The target is cellular retinoic acid-binding protein 1.

Target sequence: MGRRTGAAACSPRASYPACNTSLQQHPPPSLQHYPAACTLSILHLQRTNHVAIMVDAFCATWKLVDSQNFDEYMKELGVGFATRQVGNVTKPTIVISHEDERVVVKTQSTFKNTEVSGKLGEEFDETTADDRTVKSTFTMEGDNLVQVQKWDGKETKFVRELKDGKMVMTLTFGGVQAVRTYEKA

Starting minibinder: MSAAERARATAEYRRLRRELLRFPDPEARAMLRMLERLMAGTTNQANRDDYLRLITSWLRAKIRELRAQ

In silico complex, binder last:
């Protein structure tokens, strides 16, 4: 992490994106050389840019190529038999985009299309493909794009992770975990 | 589902199925065939009833979508 790279104030690619040029002209100054209001603005801009870059890595069209334990996850949620059989045989396309500071996730299949959107950290209403009405929130946990759905005192979590050019989505509810793997279309 | 409820649900399914098939939409027809194959492969009545509810709900939604085009 070296403080000179912008993580003590500063980031890995352009240690201090908003103020990188001024820092390059002198030995990196401590943040104490800036007025307090300017320092906070610089740190906020660096965090906003990093989060946007991290979300943009997920922005693509993704096709399902592997699914493990998804039936058991759906059973734990209480999804009915017929809906689970459709879920087990359907290979959806997931389109993730980042528009006007909103994360947009579209799930497309010949059976059903859904779309959700929300700003990071802000709760939004969602009606799920299995007809739950939930409160959803998108966050970044490290490099992972995370979605939490809450309803009736219950919670399920989707962790989206990038590995070797694939998106690995881990779905957790109660003691049950499913893993669904996607490749770029 | 009671026998009377199933009879009503079956009648509604047949009505919606006829309506869907009036639309020249090959993707909707292919999905309907797939759902019907899944239902036909079901081994007990509770699961068959669940498929009947699913297909009927899907038919209503799909017809609404097609009418709006």
């Amino acid at each position: 992490m070296g403080r000179r790279t912008g993580a003590a104030a500063c980031s890995p690619r352009a240690s201090y994106p908003a103020c990188n040029t001024s820092l390059q002209q002198h030995p990196p100054p401590s943040l104490q050389h800036y007025p307090a209001a300017c320092t906070l603005s610089i740190l906020h801009l660096q965090r906003t840019n990093h989060v946007a870059i991290m979300v943009d890595a997920f922005c693509a069209t993704w096709k399902l190529v592997d699914s493990q334990n998804f039936d058991e996850y759906m059973k734990e949620l209480g999804v009915g038999f017929a809906t689970r059989q459709v879920g087990n045989v359907t290979k959806p396309t997931i389109v993730i985009s980042h528009e006007d500071e909103r994360v947009v996730v579209k799930t497309q299949s010949t059976f059903k299309n859904t779309e959700v959107s929300g700003k990071l950290g802000e709760e939004f209403d969602e009606t799920t493909a299995d007809d739950r009405t939930v409160k959803s929130t998108f966050t970044m946990e490290g490099d992972n794009l995370v979605q939490v759905q809450k309803w009736d005192g219950k919670e399920t979590k989707f962790v989206r992770e990038l590995k070797d050019g694939k998106m690995v989505m881990t779905l957790t509810f109660g003691g049950v975990q499913a893993v669904r793997t996607y490749e770029k279309a | 589902m009671s026998a009377a409820e199933r009879a009503r649900a079956t009648a509604e399914y047949r009505r919606l199925r006829r309506e869907l098939l009036r639309f020249p939409d090959p993707e909707a027809r292919a999905m309907l065939r797939m759902l019907e194959r899944l239902m036909a492969g079901t081994t007990n009545q509770a699961n068959r009833d669940d498929y009947l509810r699913l297909i009927t709900s899907w038919l209503r939604a799909k017809i609404r979508e097609l009418r709006a085009q």

Every structure and binding outcome here is a computed prediction, with no experimental measurement behind it.

Let's talk about M31V, in the binder's second helix. It left predicted binding about where it was. Methionine had rested against the target's T110 and F111, and the shorter, branched valine reached both as well, although the binder's M34 lost its contact with target V89. A smaller nonpolar side chain was apparently enough here. The starting design remained the running best.

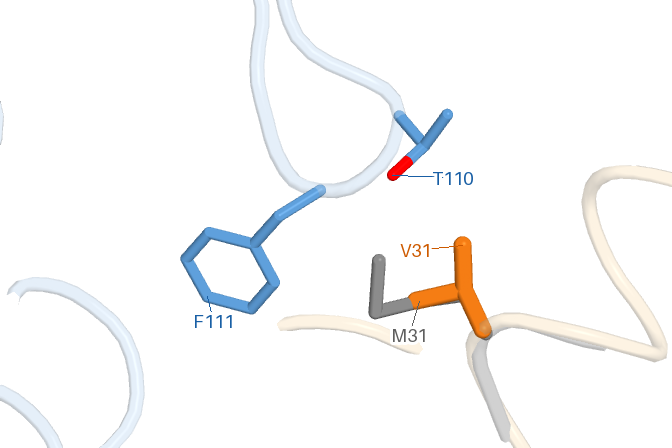
M31V beside target T110 and F111, with the old side chain in gray, the new one in orange and target residues in blue. Only one of the repeated predictions is pictured each time, with dashes for its possible hydrogen bonds; only those that persist from model to model count as bonds in the text.

For binding to the target, L54F in the binder's third helix was predicted to be detrimental. Leucine had sat against target A82 and F111. Phenylalanine kept those partners and added T83 and V86, but the binder's L35 lost touch with F111. The larger ring may have gained its contacts by crowding a neighbor, and leucine stayed.

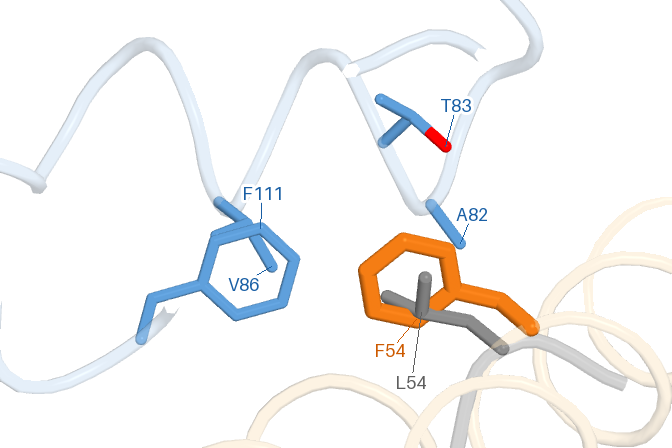
L54F with target A82, T83, V86 and F111.

For the M34L design, changed in the second helix, binding was expected to be stronger than the running best's. Methionine had leaned on target V89, whereas leucine only grazed it, so the contacts don't explain the gain. Leucine is less flexible and well suited to helices, which might have helped. This design became the running best.

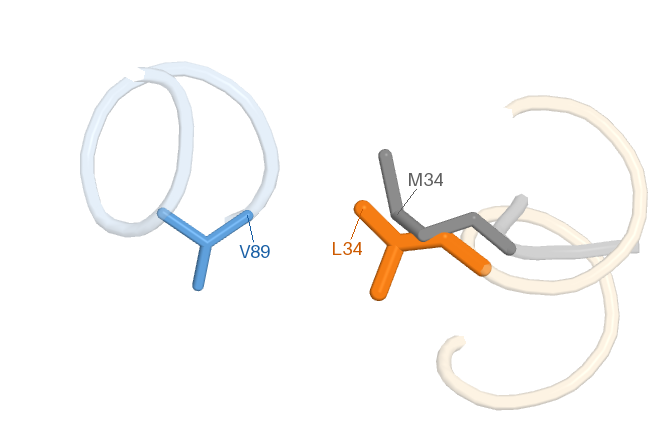
M34L next to target V89.

Next came L35M, one position along the same helix, and the computed call was far better. Leucine had touched only F111 on the target, while methionine spanned V86 and F111. The binder's L38 also picked up a contact with target Q85. A longer, unbranched side chain probably fitted the space between the target's helix and the loop carrying F111. L35M was carried forward alongside M34L.

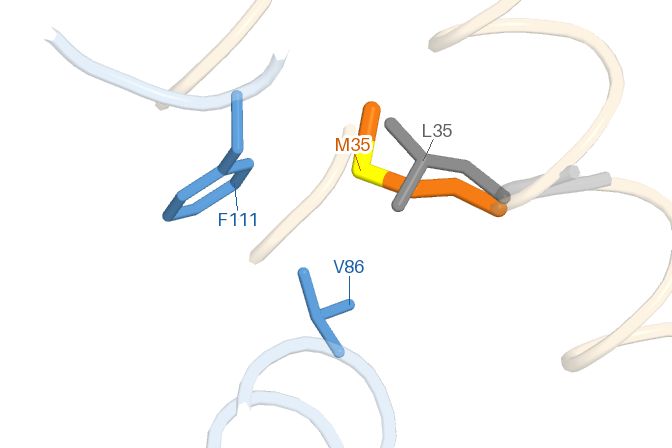
L35M with target V86 and F111.

Predicted affinity after L54F, now tried on the updated running best, was sharply reduced. With leucine, this position had met target A82 and F111; with phenylalanine, the binder could not be placed reliably on the target. That left no new contacts to interpret, though both attempts were consistent with there being too little room for the ring. Leucine was retained.

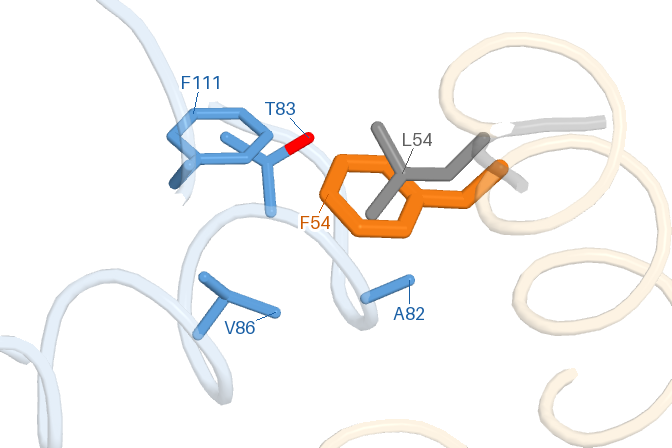
L54F in the updated binder, with target A82, T83, V86 and F111.

Relative to the running best, D50I in the third helix greatly weakened the modelled association. Aspartate had hydrogen-bonded to the backbone of target F81 and A82 while resting against A82. The isoleucine design had no dependable bound arrangement. An isoleucine side chain cannot accept hydrogen bonds, so the replacement likely removed a polar anchor at the start of the target's helix. It was dropped.

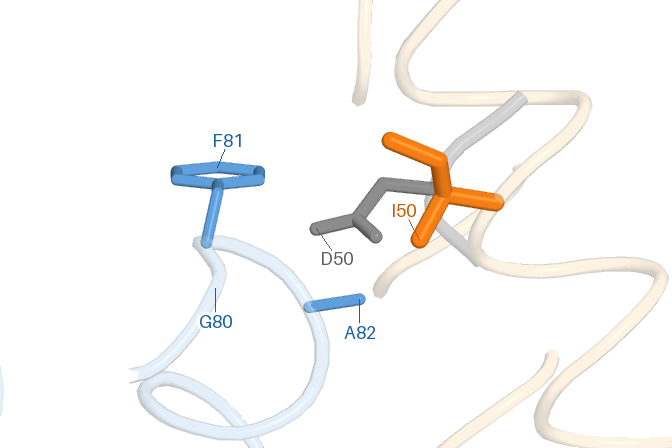
D50I near target G80, F81 and A82.

Let's turn to Y51M, the next position in the third helix. It helped predicted binding. Methionine kept tyrosine's partners, target F81, A82 and Q85, and the binder's loop residue T42 gained a contact with F81. Trading a bulky ring for a slim, flexible chain may have let the binder settle more closely around F81. Y51M joined M34L and L35M in the running best.

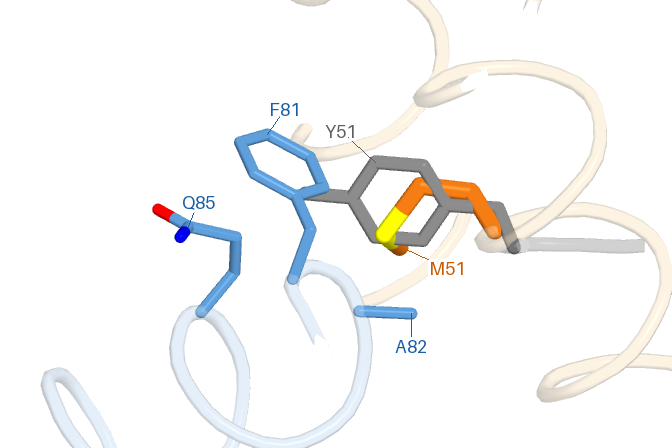
Y51M with target F81, A82 and Q85.

For modelled binding, L38A in the second helix was detrimental. By this point leucine lay against both Q85 and V86 of the target, while alanine merely brushed Q85. Its methyl group was probably too short to cover that face of the target's helix, giving up the nonpolar packing against V86. The running best kept L38.

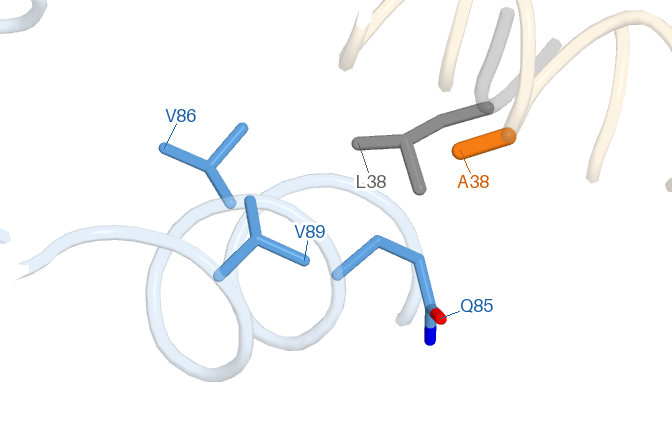
L38A alongside target Q85, V86 and V89.

For the M35Y design, which revisited the second helix, binding was expected to be much weaker than the running best's. Methionine had bridged target V86 and F111, but tyrosine held only V86. Elsewhere, the binder's W58 stopped packing against target F111, and its E27 lost target T110. The rigid ring seemed to unsettle the fit along that whole target loop, so methionine stayed.

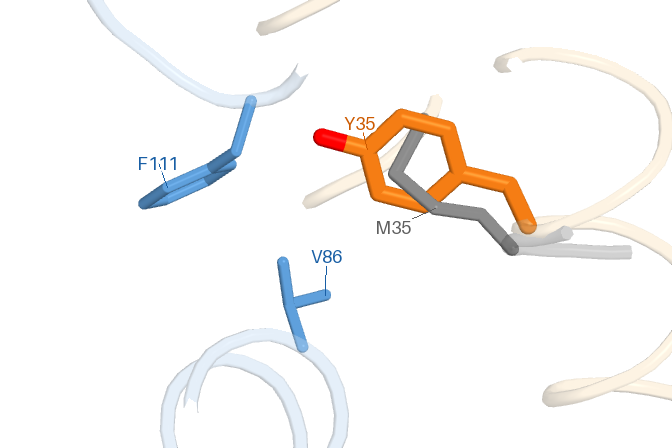
M35Y with target V86 and F111.

On K62L, farther along the third helix, the predicted call was far worse. Lysine had made only a glancing contact with target T110, and leucine had no consistent partner on the target. The binder's W58 gained a hydrogen bond to the T110 backbone, while its E27 lost contact with T110. These shifts don't readily account for so large a drop, though losing the charge may have mattered. Lysine was kept.

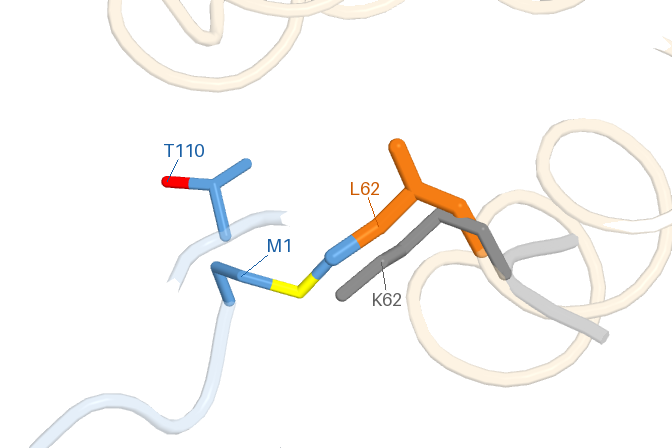
K62L with target M1 and T110.

Computed affinity after D50E in the third helix was essentially unchanged. Glutamate preserved aspartate's hydrogen bonds to the backbone of target F81 and A82, and extended its packing from A82 to G80 and F81. Set beside the isoleucine result, this suggested that the hydrogen-bonding carboxylate mattered more than the exact length of the side chain. The running best retained aspartate.

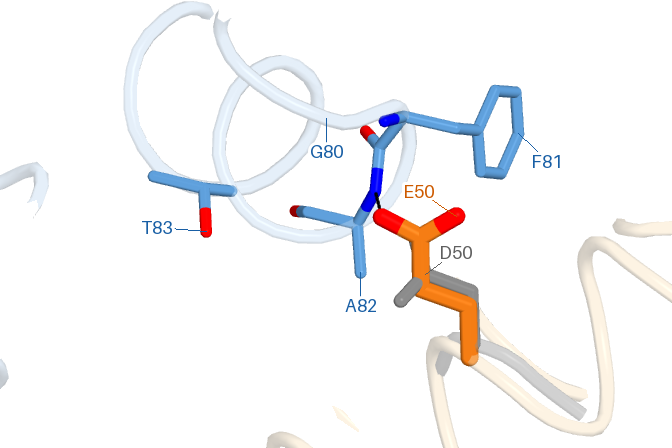
D50E near target G80, F81, A82 and T83.

Relative to the running best, Y13K in the first helix did not appreciably alter the predicted association. Neither tyrosine nor lysine made lasting contact with the target. Lying away from the interface was probably what let this position tolerate a switch from an aromatic side chain to a charged one. The replacement was not carried forward.

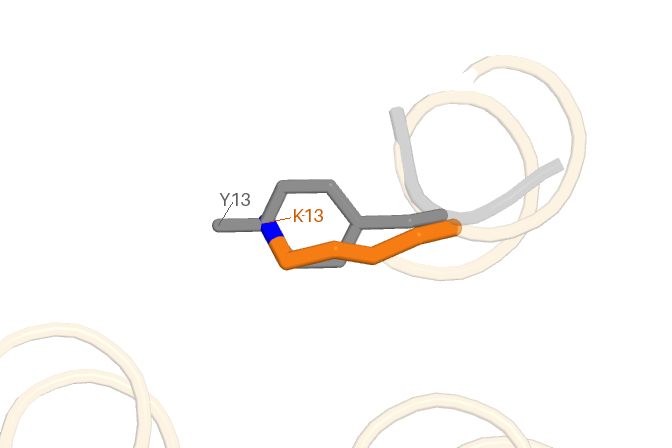
Y13K, with no target residue near enough to be drawn.

Let's look at T42I, in the loop between the binder's second and third helices. It made little difference to predicted binding. Isoleucine lay against target F81 just as threonine had, but the binder's M51 lost its own contact with that ring. Any benefit from a more hydrophobic loop residue may have been offset by that loss. Threonine stayed.

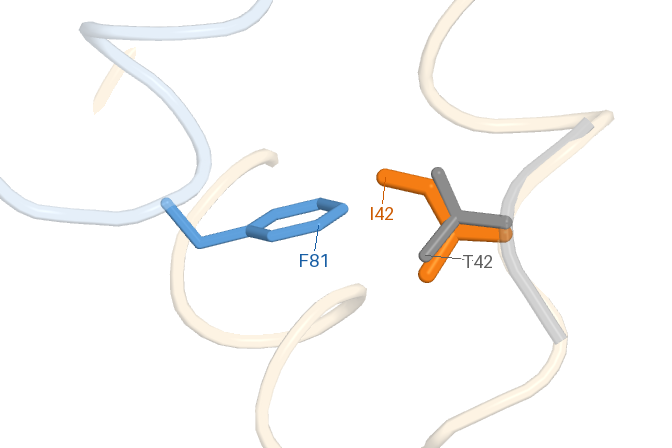
T42I beside target F81.

For binding to the target, E27K in the second helix was predicted to be neutral. Glutamate and lysine each rested against target T110, despite their opposite charges. The contact therefore seemed to rely on the hydrocarbon stretch that both side chains share, with little preference for the group at the tip. The running best was unchanged.

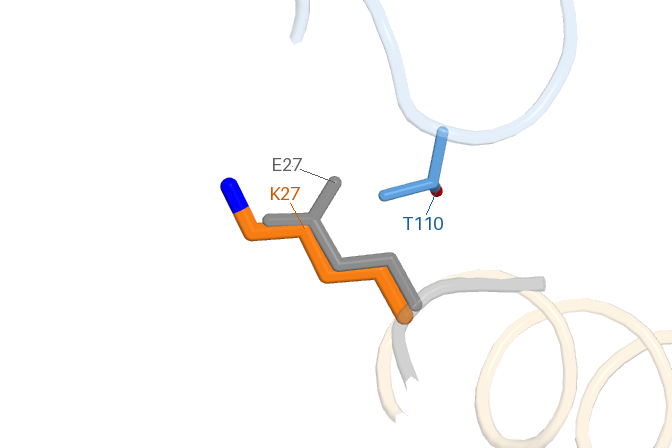
E27K next to target T110.

For the M31L design, also in the second helix, expected binding was on par with the running best's. Leucine kept methionine's contacts with target T110 and F111. Around it, target V86 traded the binder's L38 for L54, and target T110 lost the binder's E27 but gained a backbone hydrogen bond with W58. As with valine earlier, another nonpolar side chain appeared to serve about equally well. Methionine remained.

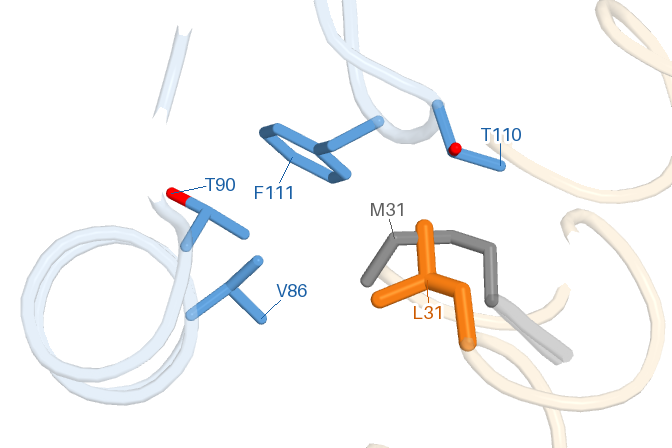
M31L with target V86, T90, T110 and F111.

Relative to the running best, L54D in the third helix severely weakened the predicted association. Leucine had nestled against target A82 and F111, whereas the aspartate design yielded no trustworthy placement on the target. Burying a charge between a methyl group and an aromatic ring is costly, which was a likely reason for the drop. The replacement was discarded.

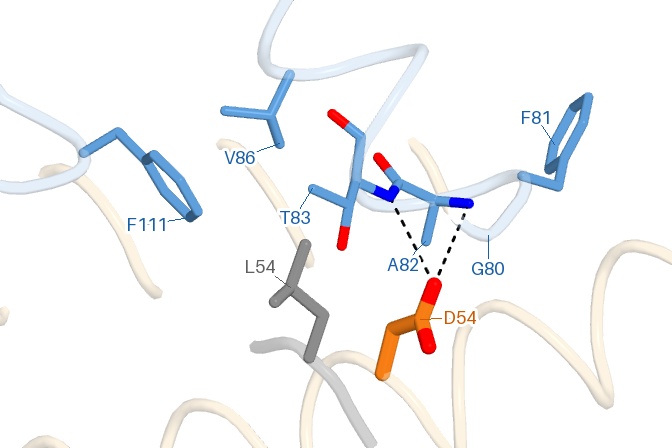
L54D with target residues including A82, V86 and F111.

The best design overall carried M34L, L35M and Y51M. Its predicted binding was far better than the starting minibinder's, and its interface was modelled with confidence.

Final sequence: MSAAERARATAEYRRLRRELLRFPDPEARAMLRLMERLMAGTTNQANRDDMLRLITSWLRAKIRELRAQ

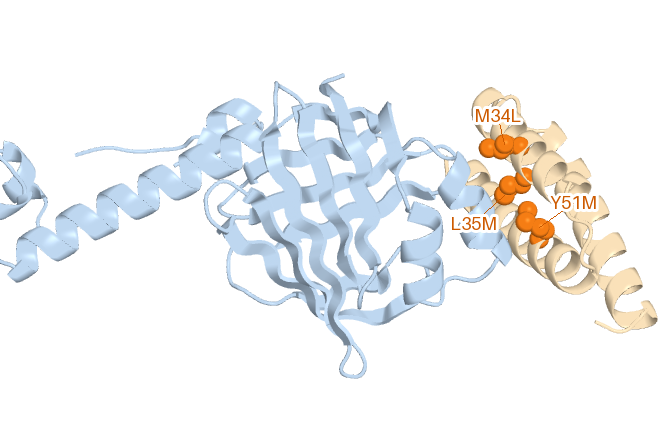
The whole final complex, with the target in pale blue, the binder in pale orange and the side chains from M34L, L35M and Y51M as orange spheres.

Taken together, the predictions favor a binder that lays two helices over a mostly nonpolar patch, formed by the target's helical residues from F81 to V89 and its loop residues T110 and F111. In the binder's second helix, they favor a flexible methionine at 35 to bridge target V86 and F111, leucine at 34 beside V89, and a side chain with leucine's reach at 38 to cover Q85 and V86. In the third helix, they favor methionine over tyrosine at 51, facing target F81, A82 and Q85, and leucine at 54, against A82 and F111.

The predictions also favor a carboxylate at binder position 50, from either aspartate or glutamate, to hydrogen-bond with the backbone of target F81 and A82. The binder's N47 touched target F81, and its W58 both packed against F111 and bonded to its backbone, but neither was replaced, so their importance went untested. Binder positions 13, 27, 31 and 42 tolerated the replacements tried.

What the predictions disfavor in the binder is an aromatic ring at 35 or 54, a negative charge at 54, a nonpolar side chain at 50, trimming 38 to alanine, and exchanging the lysine at 62 for leucine. Touching more of the target was no guarantee of better predicted binding, so each side chain is best judged together with what happens to its neighbors.